A phenylalanine on one of the target's helices was the landmark of this site: the starting nanobody gathered side chains from its framework, CDR2 and CDR3 around that single ring. The target was a pyridoxamine 5'-phosphate oxidase from Chloroflexota, or possibly one domain of it. All structures and binding effects described here were computed, and none was measured.

Target sequence: MNAIAEARSLKLTTTGRRSGKPHTVTLWFVPHQGRIYVSTNDFQRRDWCRNILACPEVRVVVGGVEMDGTARPVDNPAQRDEIKRLRYERYRGGFMGMAKLFIEISPQDA

Starting nanobody: QVQLQESGGGLVQAGGSLRLSCAASGNSISYDNMGWYRQAPGKEREFVAAIGYDGSTIYADSVKGRFTISRDNAKNTVYLQMNSLKPEDTAVYYCASEEGPYWGQGTQVTVSS

This is the structural model for those sequences.
């Protein structure tokens, strides 16, 4: 999707693991092969990451498009390397190439 | 969400030095990859330097050997030591988080010849 590819960031809404209330953050992202990848090195301390581990169903707003999806950590090292390279290219280098850990968001059909 | 505040900019003669600070609030930055970007009038924002949570560093070719990025996690702060400044370094300098687009307001650095 051109609108998604042209967007620079997305809004990710997770379900609070204790409260059940929505928790929204704005993140950099990489669209790739119909899926969306976001990053953090702080899986254990970020609320949005802990929320995903408890409830992987998420909502994404990106490029004016709203979608539901399922989020999970990327465990495959070769896939991590590929997404890291794409992130570096998308954001024109800099610290974007330092990211090591990724969450994959697989959109559901609307 | 993290809030970032840059400071330490100013007017300096070529060859001089400045130290920029990026104070973070709202969240700890101890586990974040952090960086500095700059934007001169009429130009795109460009990468300057980054420091990983593991202490690794990356520099743009144009600043290598002159700029040093560091962090003080106890103060939740990132620094950019700028030495041997050139007029081409004139820009607004922004602190940034690798996780998301939480830019600070920027600090102006002006290097006179």
């Amino acid at each position: 999707m051109n609108a998604i590819a042209e967007a620079r960031s997305l809004k990710l809404t997770t379900t609070g693991r204790r409260s059940g209330k929505p928790h929204t953050v704005t993140l950099w992202f990489v669209p790739h092969q119909g899926r969306i990848y976001v990053s953090t090195n702080d899986f254990q301390r970020r609320d949005w990451c802990r929320n995903i581990l408890a409830c992987p169903e998420v909502r994404v707003v990106v490029g004016g498009v709203e979608m539901d999806g399922t989020a999970r950590p990327v465990d495959n090292p070769a896939q991590r390397d590929e997404i890291k390279r794409l992130r570096y290219e998308r954001y024109r280098g800099g610290f974007m190439g330092m990211a090591k850990l990724f969450i994959e968001i697989s959109p559901q059909d609307a | 969400q993290v809030q970032l505040q840059e400071s330490g900019g100013g007017l300096v003669q070529a060859g001089g030095s400045l130290r920029l600070s990026c104070a973070a609030s709202g969240n700890s930055i101890s586990y974040d990859n952090m960086g500095w970007y700059r934007q001169a009038p009429g130009k795109e924002r460009e990468f300057v330097a980054a420091i990983g949570y593991d202490g690794s560093t990356i520099y743009a070719d144009s600043v290598k050997g002159r700029f040093t990025i560091s962090r003080d996690n106890a103060k939740n702060t990132v620094y950019l030591q700028m030495n041997s400044l050139k007029p081409e370094d004139t820009a607004v300098y922004y602190c940034a988080s690798e996780e998301g687009p939480y830019w600070g307001q920027g600090t102006q650095v002006t290097v006179s010849s």

Numbering runs sequentially along each chain, with no antibody scheme. Each mutant carried one substitution in the binder and was compared with the incumbent, the best design up to that point.

## Y31D

Y31D, in CDR1, reduced predicted binding. The tyrosine had rested against target Asp42 and Arg45. Aspartate formed a salt bridge with Arg45 and backbone hydrogen bonds with target Asn41 and Arg46, but binder Asn33, Glu98 and Glu99 each lost a hydrogen bond. Those losses may have outweighed the new charge pair.

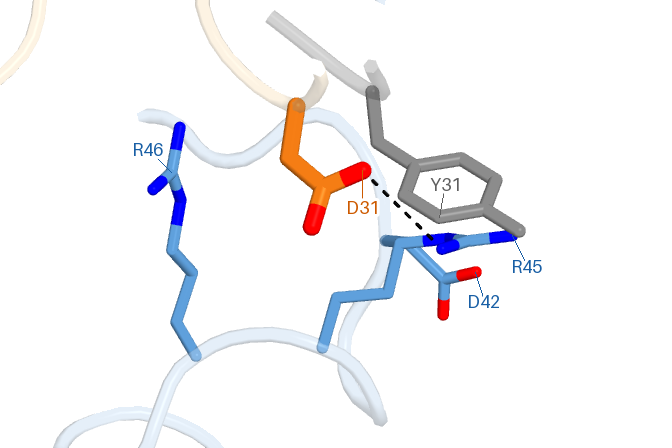
Y31D beside target Asp42, Arg45 and Arg46, with the old side chain gray, the new one orange and target residues blue. The close-ups each come from a single predicted structure, whose polar contacts are dashed; a bond that most other predictions lack is treated as absent in the text.

## A96F

A96F, in CDR3, was strongly disfavored by the calculation. The alanine had touched the landmark ring, target Phe95, and the mutant could not be placed reliably on the target. A second ring probably did not fit where a methyl group had sufficed.

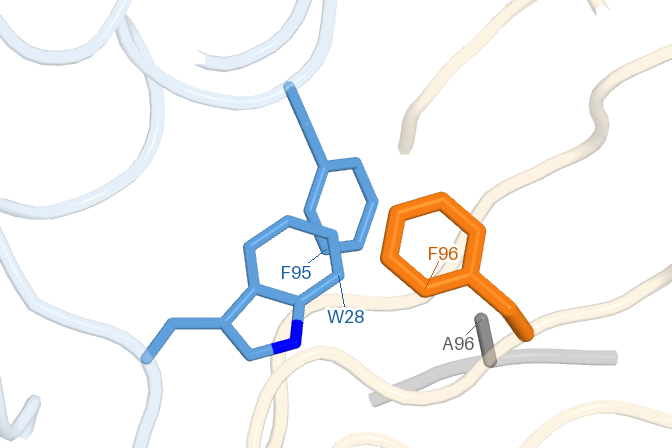
A96F with target Trp28 and Phe95.

## S28W

S28W left predicted binding about the same. This CDR1 serine had only grazed target Arg45 and Arg46. Tryptophan lay against Arg46, a reasonable partner for an aromatic ring, and binder Ile58 gained contact with target Gly94. However, binder Asp32 lost its salt bridge to Arg46, so gains and losses may have cancelled. Serine stayed.

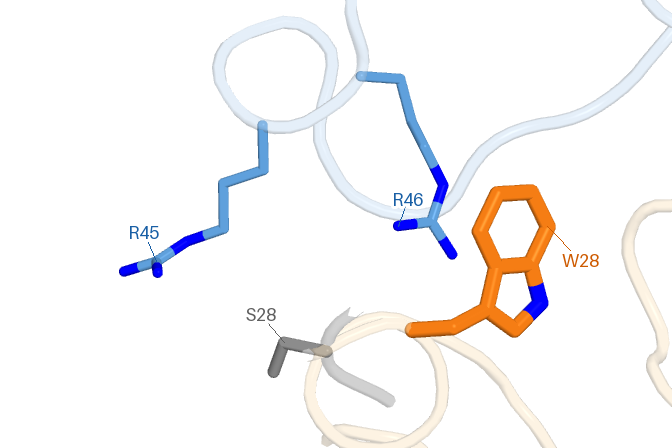
S28W with target Arg45 and Arg46.

## E99N

E99N, in CDR3, was predicted to be harmful. The glutamate had reached four target residues, making a salt bridge with Arg46, a hydrogen bond with Trp48, a backbone pairing with Trp28 and a contact with Leu27. Shorter and uncharged, asparagine kept only the backbone pairing and apparently offered nothing in place of the rest. The salt bridge from binder Asp54 to target Lys100 also disappeared.

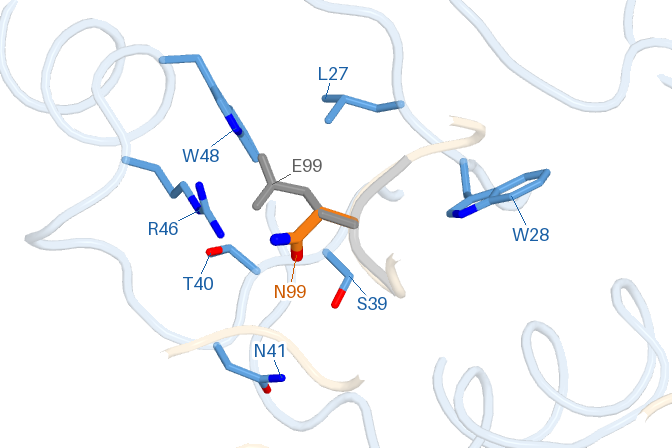
E99N amid target Leu27, Trp28, Ser39, Thr40, Asn41, Arg46 and Trp48.

## S56E

With S56E, in CDR2, predicted binding was essentially unchanged. Serine had hardly reached target Met98, whereas the longer glutamate lay against it. The new charge found no partner, which may explain why the closer contact brought no benefit. The substitution was not kept.

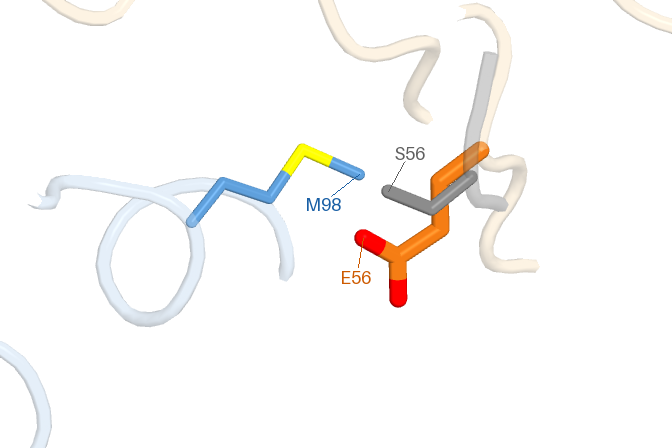
S56E next to target Met98.

## E99K

E99K sharply reduced predicted binding, and no dependable model of the complex emerged. Lysine put a positive charge where the binder's glutamate had paired with target Arg46 and hydrogen-bonded to target Trp48. Repulsion from the arginine was a plausible cause.

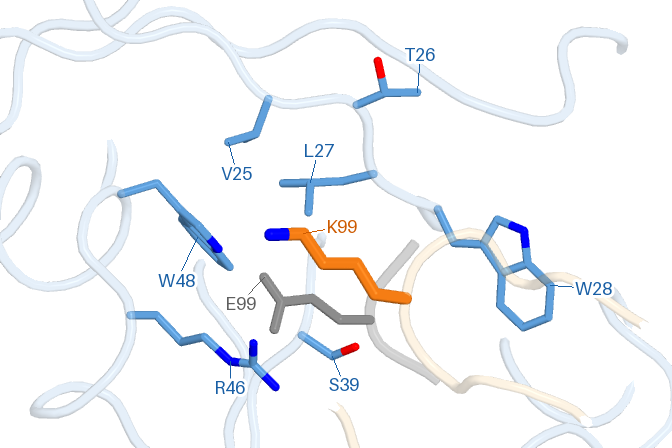
E99K with target Val25, Thr26, Leu27, Trp28, Ser39, Arg46 and Trp48.

## S97M

S97M, in CDR3, was disfavored by the calculation. The serine's backbone had made a hydrogen bond with target Trp28. Methionine lost that bond and merely brushed target Trp28 and Phe95, while binder Tyr102 stopped packing against target Thr26. The larger side chain may have shifted the loop without finding a hydrophobic pocket.

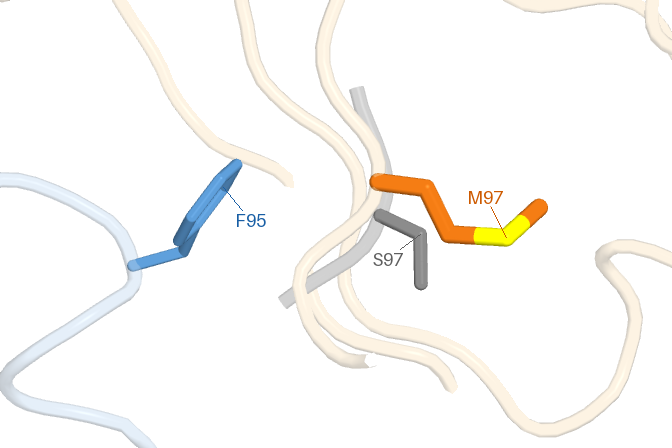
S97M near target Phe95.

## N33R

For N33R, in CDR1, predicted binding was reduced. Like asparagine, arginine touched target Met98 and hydrogen-bonded to its backbone. It added a hydrogen bond to target Asn41, as did binder Asp32. These contacts did not explain the decline.

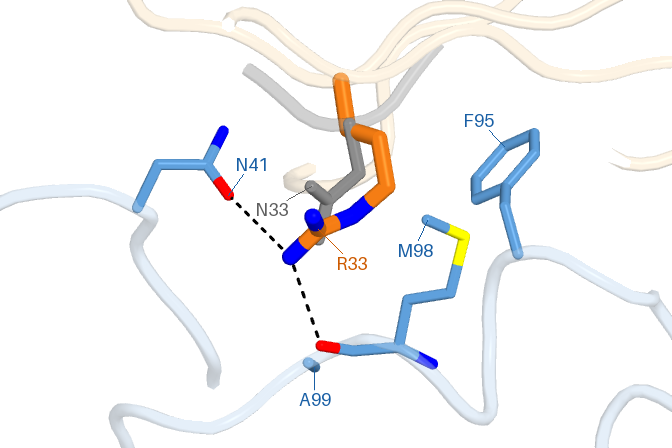
N33R with target Asn41, Phe95, Met98 and Ala99.

## A50E

A50E was predicted to be harmful. This CDR2 alanine had sat against target Phe95. Glutamate kept that contact, hydrogen-bonded to the Phe95 backbone and reached target Met98, but binder Asp54 lost its salt bridge to target Lys100. Placing a carboxylate among nonpolar side chains may have cost more than the hydrogen bond returned.

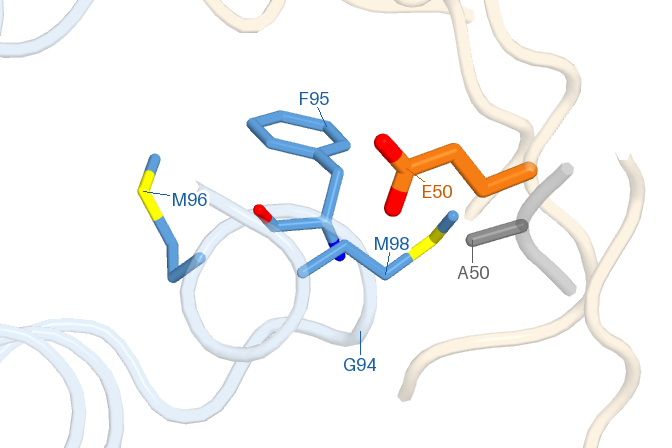
A50E with target Gly94, Phe95, Met96 and Met98.

## E99I

E99I reduced predicted binding and left the binder's placement uncertain. Isoleucine could supply neither the glutamate's salt bridge to target Arg46 nor its hydrogen bond to target Trp48. In this version of CDR3, those polar contacts seemed hard to replace.

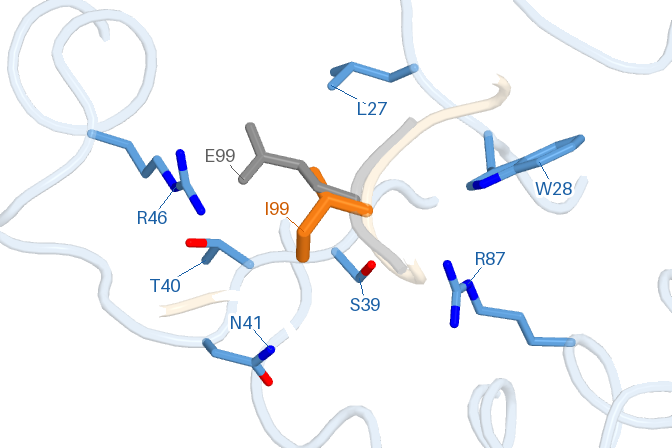
E99I amid target Leu27, Trp28, Ser39, Thr40, Asn41, Arg46 and Arg87.

## A50V

A50V was heavily disfavored by the calculation, which settled on no convincing binding mode. Valine is nonpolar like alanine, but it branches close to the backbone and may have crowded target Phe95. Size alone was an incomplete explanation, since the longer, more flexible glutamate had done less harm here.

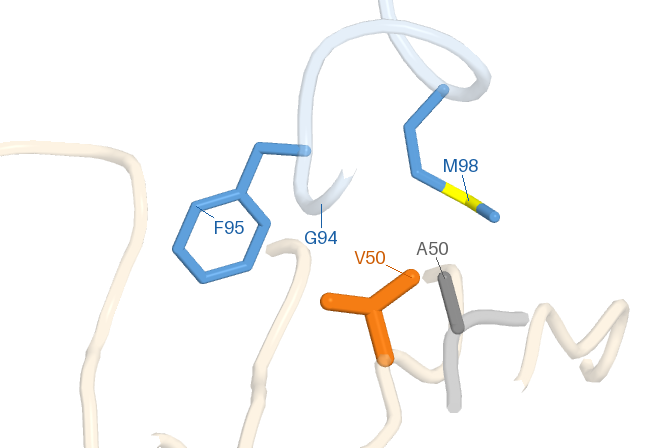
A50V with target Gly94, Phe95 and Met98.

## P101A

P101A, in CDR3, improved predicted binding and became the incumbent. Proline had lain against target Ser9, Thr26, Leu27 and Trp28. Alanine kept the last three contacts and added a backbone-to-backbone hydrogen bond with Thr26. Unlike proline, it has an amide hydrogen to offer a strand, which was a likely source of the gain.

Binder Glu99 also rearranged, leaving target Leu27, Trp28 and Trp48 for Thr40 while keeping its salt bridge to Arg46. Binder Asn33 lost its hydrogen bond to target Met98.

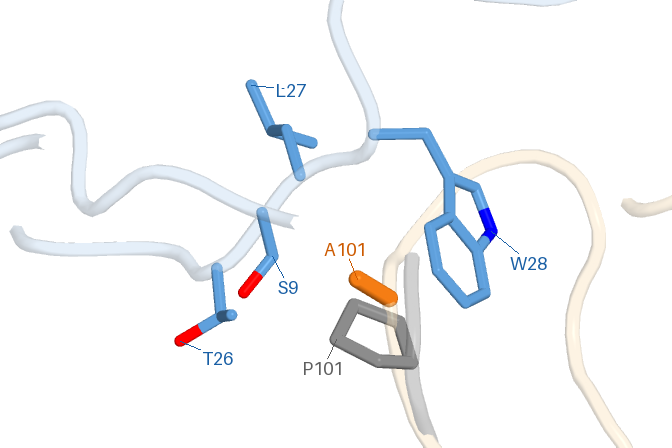
P101A with target Ser9, Thr26, Leu27 and Trp28.

## I58E

I58E, made on the P101A incumbent, was predicted to be harmful. The CDR2 isoleucine had packed against target Met98, while glutamate only skimmed Met98 and the nearby Gly94. Binder Glu99 regained its hydrogen bond to target Trp48, but this apparently did not make up for the lost hydrophobic contact.

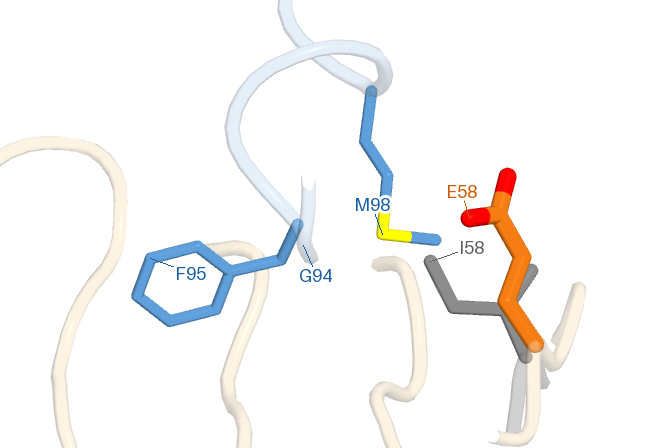
I58E with target Gly94, Phe95 and Met98.

## E99I with Ala101

E99I, now combined with P101A, was predicted to be harmless, though no improvement, and glutamate stayed. The hydrogen bond to target Thr40 and the salt bridge to target Arg46 were gone. In exchange, isoleucine paired its backbone with target Trp28 and nestled against target Ser39, Thr40, Asn41 and Ala99.

Binder Glu98 gained packing on target Arg87 and Met96. Binder Tyr31 replaced Ser28 in making a backbone hydrogen bond to target Arg46, and binder Tyr102 lost its bond to target Thr26. The same substitution had been harmful alongside Pro101, which suggested that the altered loop let packing stand in for the charge pair.

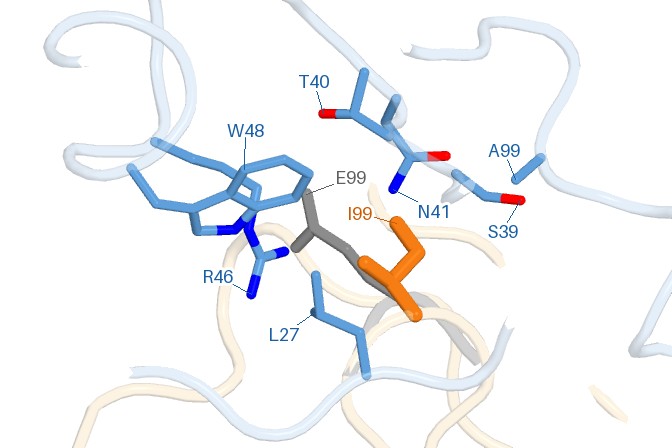
E99I in the P101A background, with target Leu27, Ser39, Thr40, Asn41, Arg46, Trp48 and Ala99.

## G100E

G100E, in CDR3, was favored by the calculation and joined P101A in the incumbent. Glutamate preserved the glycine's backbone hydrogen bond to target Trp28 and added packing against target Val25. It formed no salt bridge, so the benefit may have come from its aliphatic stem or from a less flexible loop. Binder Gln1 took over from Tyr102 in packing and hydrogen bonding at target Thr26, and binder Glu98 gained a hydrogen bond to target Asn41.

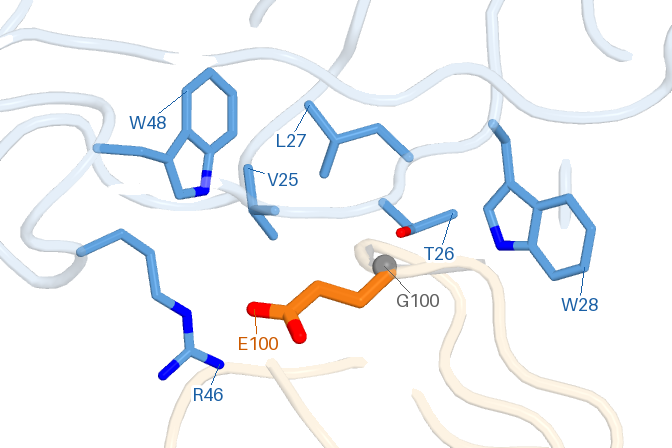
G100E with target Val25, Thr26, Leu27, Trp28, Arg46 and Trp48.

## G52Y

G52Y, in CDR2, greatly reduced predicted binding. Glycine had scarcely touched target Met98. Tyrosine packed against it, but binder Asn33 lost its own contact there, and binder Glu98 lost both its salt bridge to target Arg87 and its backbone hydrogen bond to target Trp28. The ring seemed to disturb the wider interface, and new contacts from binder Ile58 to target Phe95 and from binder Glu98 to the target Ala99 backbone did not compensate.

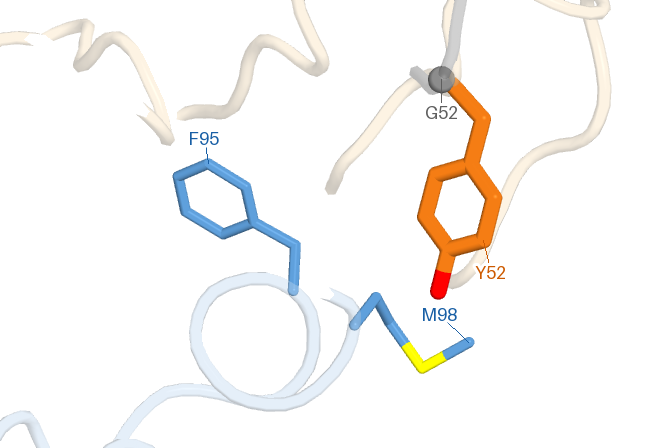
G52Y with target Phe95 and Met98.

## The resulting design

The best design overall was G100E/P101A. Its predicted binding was far better than that of the starting nanobody, and its interface was modelled with confidence.

Final nanobody: QVQLQESGGGLVQAGGSLRLSCAASGNSISYDNMGWYRQAPGKEREFVAAIGYDGSTIYADSVKGRFTISRDNAKNTVYLQMNSLKPEDTAVYYCASEEEAYWGQGTQVTVSS

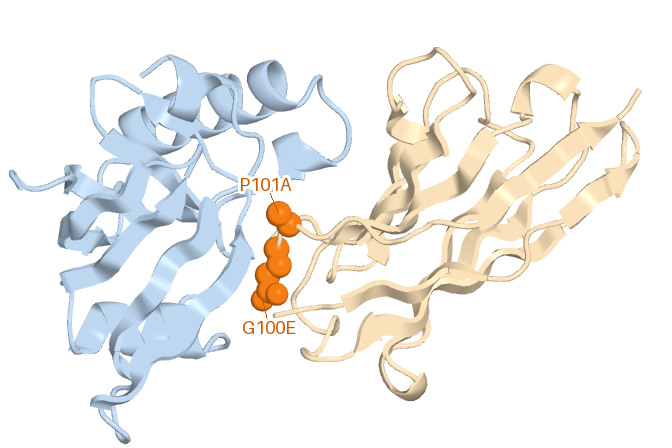
The whole final complex, with the target pale blue, the binder pale orange and the side chains that differ from the start as orange spheres.

## What the target wants from a binder

Along the target strand from Val25 to Leu27 and the adjoining Trp28, the predictions favored close backbone contact with CDR3. That meant keeping binder Ser97, using alanine over proline at 101, and using glutamate over glycine at 100 to reach Val25.

Around target Phe95, they favored alanines at binder positions 50 and 96, alongside the untested framework rings of Tyr37 and Phe47. Near target Met98, they preferred nonpolar Ile58, Asn33 and the small Gly52. Larger side chains at 33, 50, 52, 96 and 97 were all disfavored, even when they added contacts.

The target's arginines were met by acidic residues in the final model: binder Glu99 paired with Arg46, Glu98 with Arg87 and Glu44 with Arg92. Of these binder positions only 99 was varied, and nothing beat glutamate. Lysine and asparagine were disfavored in the original loop, and isoleucine was tolerated only with Ala101. Not every new charge pair helped, since beside target Arg45 the predictions preferred binder Tyr31 to aspartate.